Substitutions in a nanobody against thioredoxin

The target is thioredoxin from Actinomycetes: MATTELTADTIQKTITENDIVLVDFWADWCGPCKRFGPIFEQSSESHPDVVHAKVDTEAEQQLAAELQITSIPTLMAFREGILVFNQAGALPAPALEQVVDAVKALDMDDVRAQIAAAGAAQS

The starting nanobody, numbered sequentially along its chain: QVQLQESGGGLVQAGGSLRLSCKASGITSGIFLMTWYRQAPGKERELVALILSGGSTYTVDSVKGRFTISRDNVQNTVYLEMNNLKPEDTAVYYCNANRYGYFGGYWGQGTQVTVSS

Predicted complex (target, then binder):
């Protein structure tokens, strides 16, 4: 088992201190979350260089609201502290693998440039 | 702010084909993910296909080989080519987009696909 539970008190430190963090937002009552959980755990065993974290949305209702979680499961990925993936719904293992590969392949200078361009267009 | 507009839905007989389009307008820089979902009456919204900004795609097993997602980066439009349609594909199809650094997402209004037997 290589997944870590996160709370409102620990999530920012985890995202800031690790290059790549995947976060699974889940709850006990959620059937699709039960299907995704083993897939996420297997990914954590296959990718020890990627932090795999879980947030129990019933225990962390305020955090889930601040992050605009409206359905579960939701998978988020952060790289260098930046949200770079956000998708609702359970992913099968091949899709999760593609997400990990895509996050690892990002050019983070380009990502930051695109964020800056979006901010300028809004002003 | 991104606006998404789906089109291309309609009524089709089983075995037929449709192409859905999702055009993104507004501030489109930084969109890293475009996703098609569908929702049949009385069911939860489910993933159909997704495309990442780098071109990687995924389609769910239930439609693999029948549906293909693609993107035109110049027109900021994502397509869902649907072939060999079955009555169980009947649903409202929704387009969703996500941007770097922003929580939540942008949703279109949906387009109805009805497949008659």
């Amino acid at each position: 088992m290589a997944t870590t539970e996160l709370t409102a008190d620990t999530i920012q430190k985890t995202i800031t201190e690790n290059d790549i963090v995947l976060v699974d937002f889940w709850a006990d009552w959620c059937g699709p979350c039960k299907r995704f959980g083993p897939i996420f755990e297997q990914s954590s065993e296959s990718h020890p260089d990627v932090v795999h974290a879980k947030v129990d949305t019933e225990a962390e209702q305020q955090l889930a609201a601040e992050l605009q979680i409206t359905s579960i499961p939701t998978l988020m990925a952060f790289r260098e502290g930046i949200l770079v993936f956000n998708q609702a719904g359970a992913l099968p293992a091949p899709a999760l693998e593609q997400v990990v590969d895509a996050v690892k392949a990002l050019d983070m200078d380009d990502v930051r440039a695109q964020i800056a361009a979006a901010g300028a267009a809004q002003s | 702010q991104v606006q998404l507009q789906e089109s291309g839905g309609g009524l089709v007989q089983a075995g037929g084909s449709l192409r859905l389009s999702c055009k993104a307008s507004g501030i489109t820089s930084g969109i890293f993910l475009m996703t098609w979902y569908r929702q049949a009456p009385g069911k939860e919204r489910e993933l159909v296909a997704l495309i990442l900004s780098g071109g990687s795609t995924y389609t769910v097993d239930s439609v693999k080989g029948r549906f293909t997602i693609s993107r035109d980066n110049v027109q900021n439009t994502v397509y869902l080519e649907m072939n060999n349609l079955k009555p169980e594909d009947t649903a409202v199809y929704y387009c969703n987009a996500n941007r770097y650094g922003y929580f939540g997402g942008y949703w279109g209004q949906g387009t109805q696909v009805t497949v008659s037997s």

Every structure and every effect on binding described here is computed, not measured.

What happens with G101Y, at a CDR3 glycine whose backbone hydrogen-bonds to the backbone of target L83? Predicted binding is far weaker than for the starting design, which remains the current lead. The variant has no reliable placement on the target. A close approach between backbones may need glycine's flexibility, or leave little room for a ring.

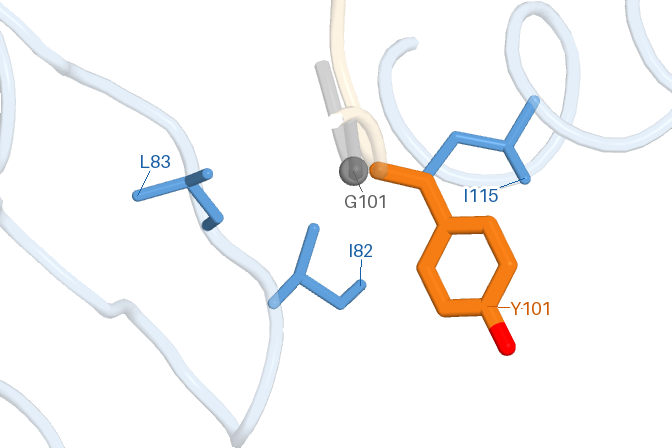
G101Y beside target I82, L83 and I115, with the old side chain gray, the new one orange and target residues blue. These views use one predicted model apiece and draw its polar contacts as dashes; the description keeps to bonds found in a majority of the models.

How do Y58F, R99K and F103M fare together? In CDR2, Y58 rests against target P92 and A95; in CDR3, R99 grazes target A118 and F103 lies among target L67, Q68, M76, F78 and L83. The variant ranks far worse, and its position on the target is uncertain. Each substitution looks conservative, and the loss cannot be assigned to any one.

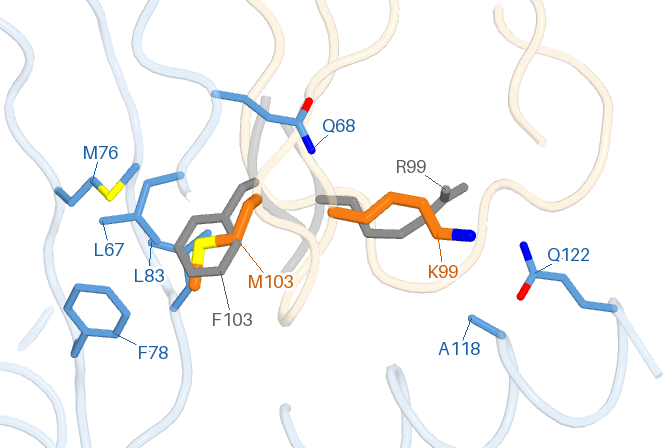
F103M and R99K, with target L67, M76, F78, L83 and A118.

What about G30S, L52A and Y102S? The backbone of G30 in CDR1 hydrogen-bonds to target Q114, L52 in CDR2 meets target F85, and Y102 in CDR3 brushes target L83 and Q122. This is a far poorer predicted binder, with no dependable complex to inspect. Shortening L52 could uncover target F85, though the other substitutions may also contribute.

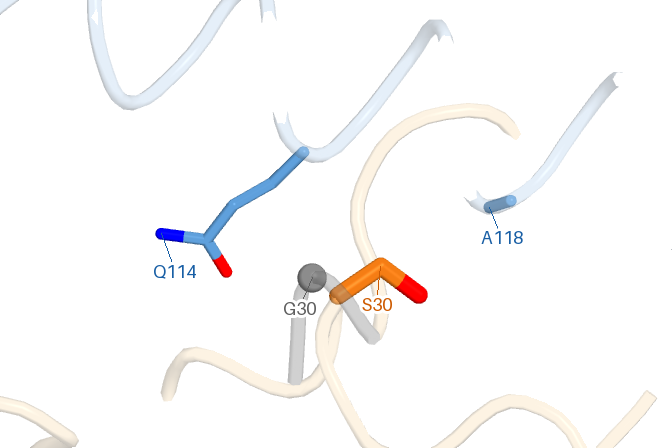
G30S near target Q114 and A118, with the variant overlaid on the earlier design's pose.

What does G30T do alone, at the glycine that bonds to target Q114? Predicted affinity decreases sharply, and no clear binding mode emerges. A branched side chain may disturb the shape of CDR1, at least in this sequence background.

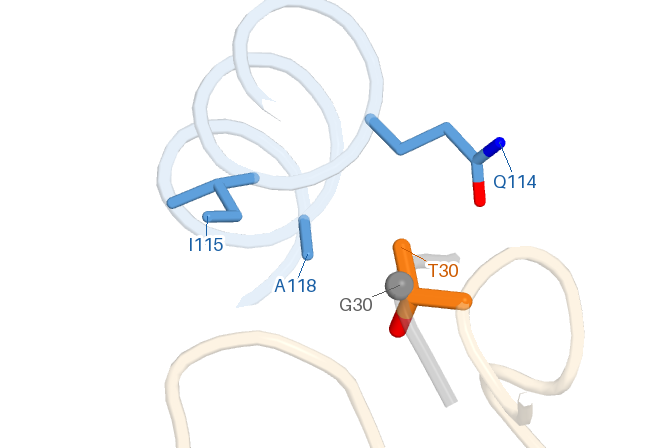
G30T with target Q114, I115 and A118.

Does Y58I matter, given that it removes the ring lying against target P92 and A95? The variant ranks about the same, and the current lead is kept. The isoleucine touches target A95 and Q98, suggesting that a nonaromatic side chain can serve against this helix.

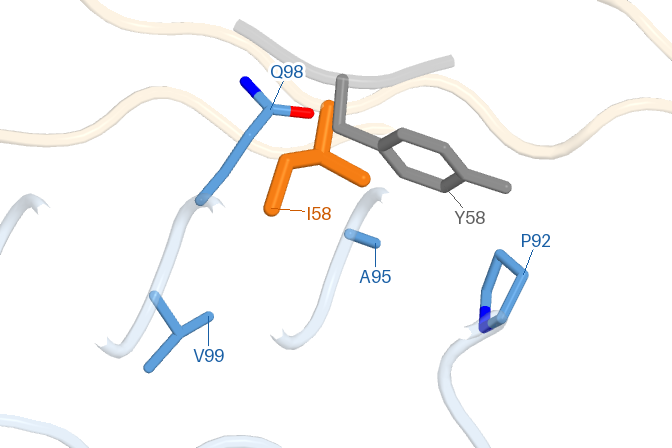
Y58I with target P92, A95, Q98 and V99.

What comes of F32Y, which adds a hydroxyl to the CDR1 ring contacting target V84 and F85? Predicted binding is essentially unchanged, and the substitution is not adopted. Tyrosine keeps those contacts and adds hydrogen bonds to the backbone of target F85 and N86. These bonds may only repay the cost of taking the polar groups out of water.

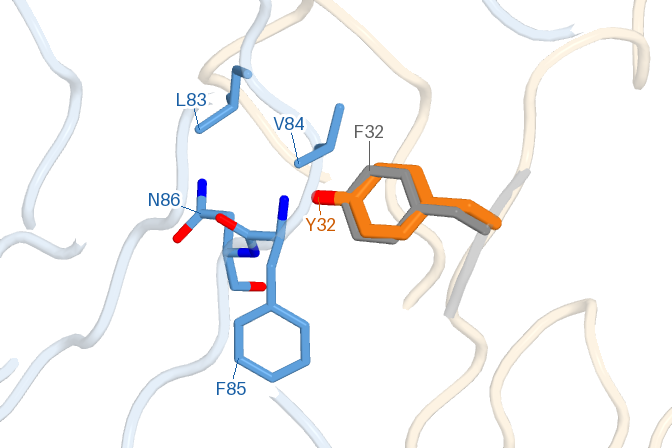
F32Y with target V84, F85 and N86.

How does the nanobody respond to L33F, Y100W and G104D? L33 in CDR1 touches target F85, while in CDR3, Y100 sits against target V84, V111 and I115, and G104 skims target L67, Q68 and N86. Predicted binding is much weaker, and the complex cannot be modelled with confidence. All three residues grow, so crowding is plausible, but its source is not isolated.

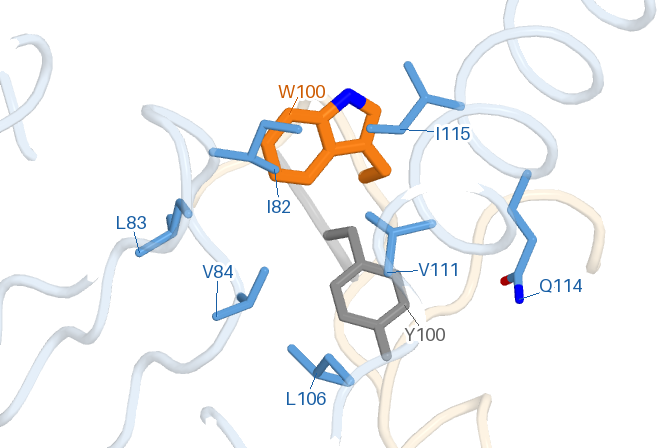
Y100W with target I82, V84, V111 and I115.

What is the effect of R99L, where the arginine has only a glancing contact with target A118? The variant ranks far worse and has no trustworthy placement. So slight a contact does not explain the result; the arginine might instead help to shape CDR3.

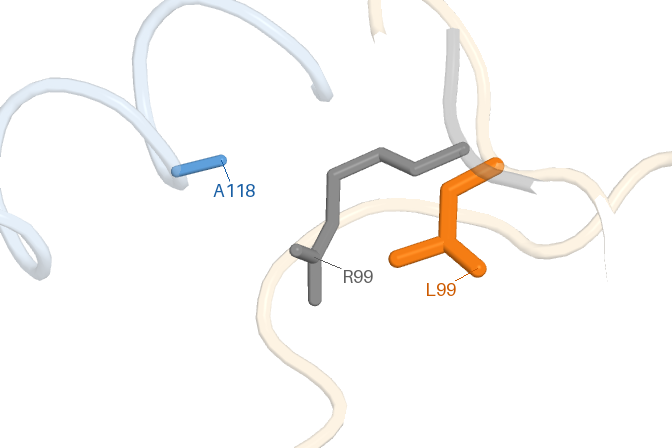
R99L with target A118.

And F32L, which trades the ring against target V84 and F85 for a smaller aliphatic group? Predicted affinity decreases greatly, leaving the bound arrangement unclear. Since tyrosine is tolerated here, this target strand seems to call for a broad, flat ring, beyond hydrophobicity alone.

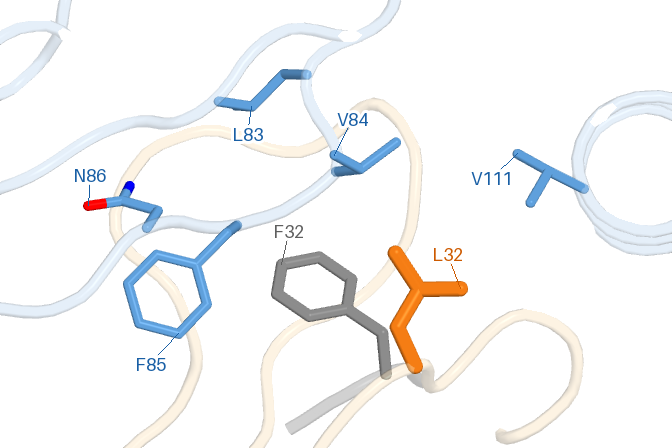
F32L with target L83, V84, F85 and N86.

What follows from L33Q, which puts an amide in place of the leucine touching target F85? The variant is a far better predicted binder and becomes the current lead. Q33 still lies against target F85 and also hydrogen-bonds to the backbone of target N86. Glutamine probably suits this strand because its methylene groups can cover the ring while its tip reaches a polar backbone group.

The surroundings adjust too. Binder F32 gains contact with target L83, framework L47 meets target Q87, and binder S29 bonds to the backbone of target Q114, while binder G101 loses its bond to target L83.

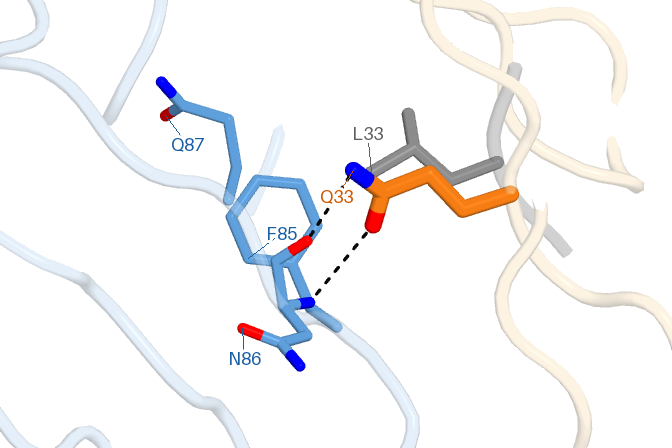
L33Q with target F85, N86 and Q87.

What if the reversal Q33L is combined with N98E and G105D in CDR3? Q33 contacts target F85 and N86, N98 touches and hydrogen-bonds to target N86, and G105 has no lasting target contact. The variant ranks far worse than the current lead. L33 keeps target F85 but cannot make glutamine's hydrogen bond, E98 bonds to the backbone of target N86, and D105 finds no steady partner. Binder F32, L47 and L50 lose contacts with target L83, Q87 and F85, respectively. Undoing L33Q is a likely cause, although the added negative charges may share responsibility.

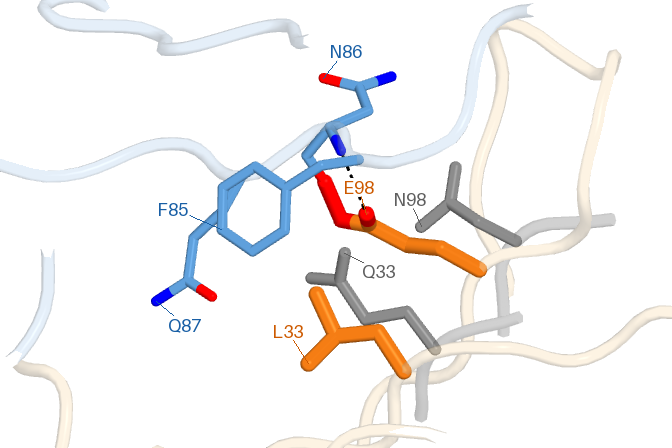
Q33L and N98E with target F85, N86 and Q87.

How does L52F fare, replacing the leucine beside target F85 with an aromatic ring? Predicted binding is far weaker, with no convincing bound structure. The space next to target F85 may be too tight for a larger, more rigid group.

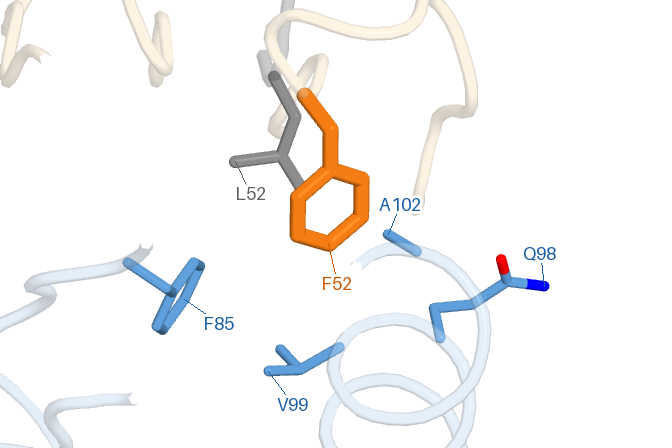
L52F with target F85, Q98, V99 and A102.

What do S29D, F32L and Y100Q do together? S29 in CDR1 bonds to the backbone of target Q114 and touches target A118, F32 covers target L83 through F85, and Y100 meets target I82, V84, V111, Q114 and I115. The result is a much poorer predicted binder whose contacts cannot be read reliably. Losing both rings probably strips away nonpolar contact, in keeping with F32L alone, but the separate effects are unknown here.

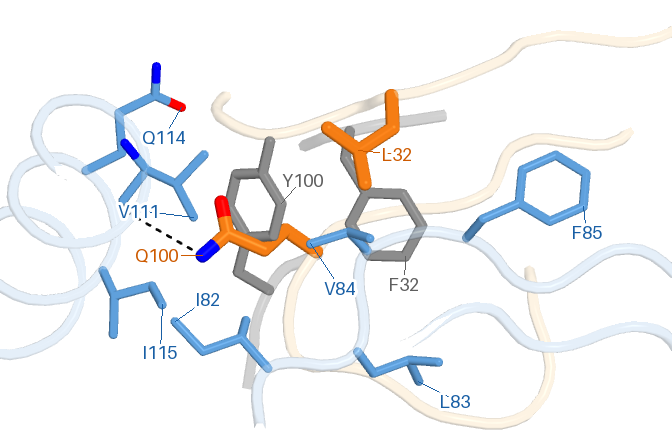
Y100Q and F32L with target I82, V84, F85, V111 and I115.

What happens when G30T, Y58I and F103M are combined? In the current lead, G30 bonds through its backbone to target Q114, Y58 contacts target L91, P92 and A95, and F103 nestles among target L67, M76, F78 and L83. Predicted affinity increases, and this variant becomes the current lead. T30 rests against target Q114, I58 against target A95, and M103 against the same hydrophobic cluster as before, which its flexible chain may fit well. Binder I27 loses contact with target A118 and A121, and binder S29 loses its bond to target Q114.

No single substitution can take the credit, and the contacts do not clearly explain the gain. G30T alone ranks far worse in the starting design, so its effect apparently depends on the residues around it, perhaps including binder Q33.

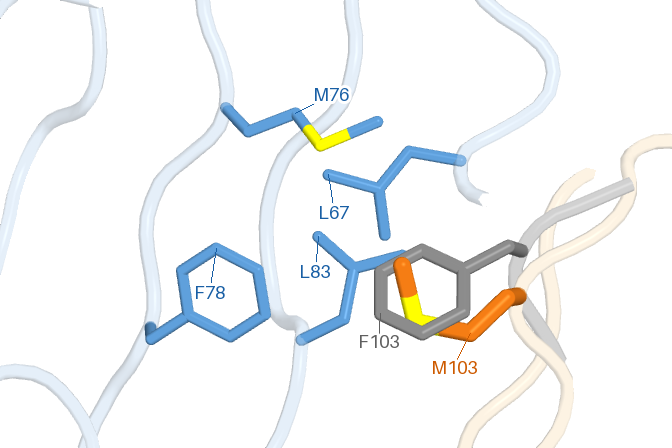
F103M with target L67, M76, F78 and L83.

What about L52G, which removes the leucine side chain lying against target F85? The variant ranks far worse and cannot be placed with any certainty. Glycine may leave a gap or loosen CDR2. Together with L52F and the variant containing L52A, this suggests that leucine is close to the preferred size.

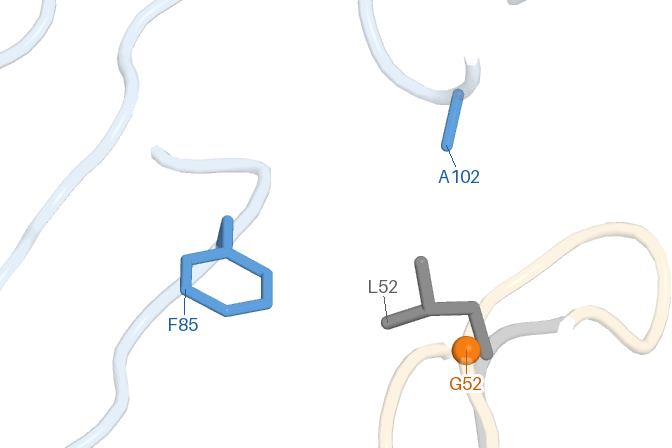
L52G near target F85 and A102, with the variant overlaid on the earlier design's pose.

What does F32A do to a position spanning target L83, V84 and F85? Predicted binding is much weaker. Alanine only grazes target V84; binder L47 and L50 lose contacts with target Q87 and F85, respectively, and binder N98 loses its bond to target N86. New hydrogen bonds from binder Q33 and T35 to target Q87 evidently do not compensate. The ring may help seat its neighbors along the strand.

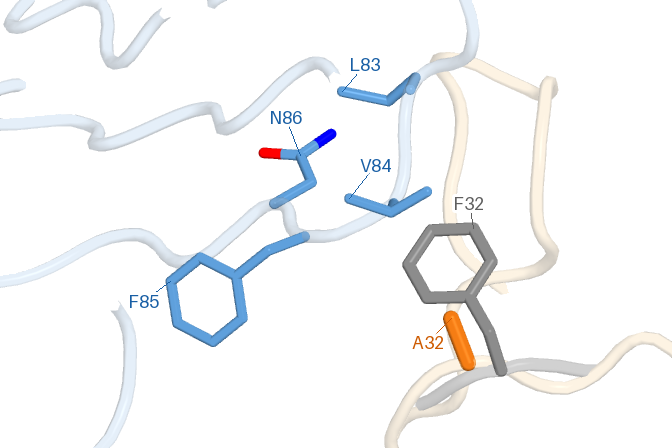
F32A with target L83, V84, F85 and N86.

How do S56A, I58V and Y102L fare? S56 in CDR2 lightly touches target A102, I58 contacts target A95, and Y102 brushes target L83. Predicted affinity decreases steeply. A56 now sits against target A102, V58 reaches target A95 and Q98, and L102 remains marginal. Elsewhere, binder T30 shifts from target Q114 to A118, CDR3 gains contacts with target Q68, and binder Y37 and L50 stop resting against target A88 and Q87. The interface seems to shift as a whole, with no obvious single cause.

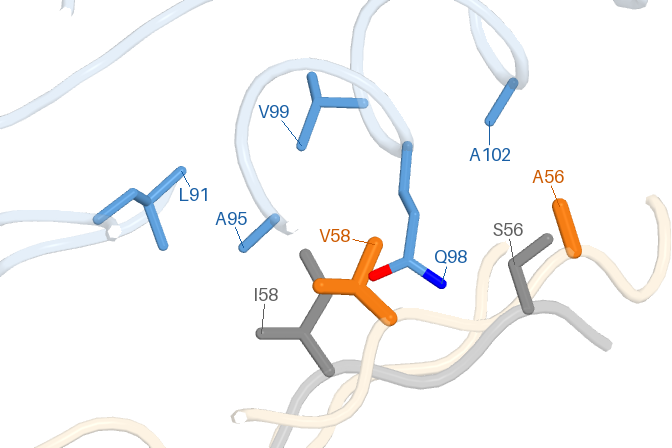
I58V and S56A with target A95, Q98 and A102.

Does I58L make a difference, moving only the branch point of the side chain against target A95? It gives a far poorer predicted binder. Leucine still touches target A95, so the contacts do not account for the drop.

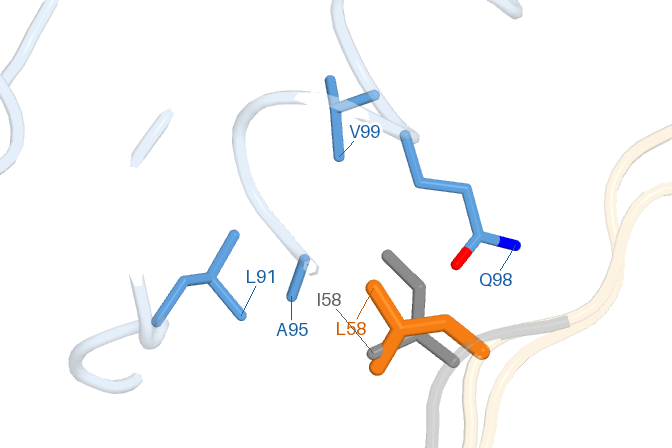
I58L with target L91, A95, Q98 and V99.

The best design overall carries G30T, L33Q, Y58I and F103M. It ranks far better than the start, and its interface is predicted with confidence: QVQLQESGGGLVQAGGSLRLSCKASGITSTIFQMTWYRQAPGKERELVALILSGGSTITVDSVKGRFTISRDNVQNTVYLEMNNLKPEDTAVYYCNANRYGYMGGYWGQGTQVTVSS

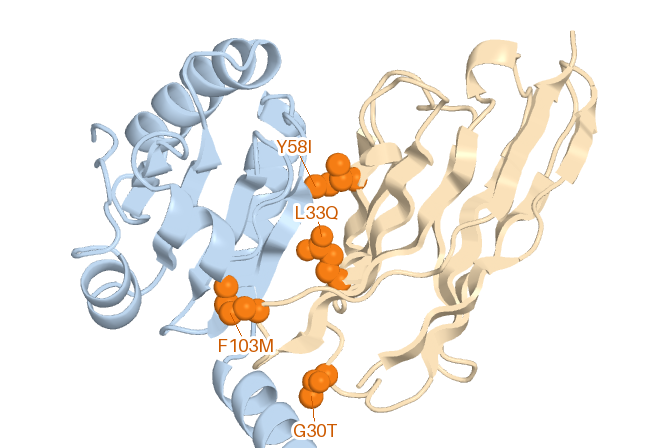
The final complex, with the target pale blue, the binder pale orange and side chains that differ from the start as orange spheres.

What does this target want from a binder? The predictions favor nonpolar cover and hydrogen bonds along the target strand from I82 to A88. On the binder, that means an aromatic ring at 32, leucine at 52, and glutamine at 33, the only substitution shown to help on its own. In the best design, binder N98 and framework Y37 add hydrogen bonds to target N86 and A88.

Around that strand, the favored design has binder Y100 bridging to target V111 and I115, a hydrophobic side chain at 103 against target L67, M76, F78 and L83, and isoleucine at 58, where tyrosine does about as well in the starting design. Binder T30 and M103 are supported only in combination. The predictions argue against shrinking the ring at 32, resizing L52, putting tyrosine at 101, or using leucine at 58 or 99. An extra hydrogen bond does not guarantee stronger predicted binding, and a residue with little target contact is not necessarily free to change.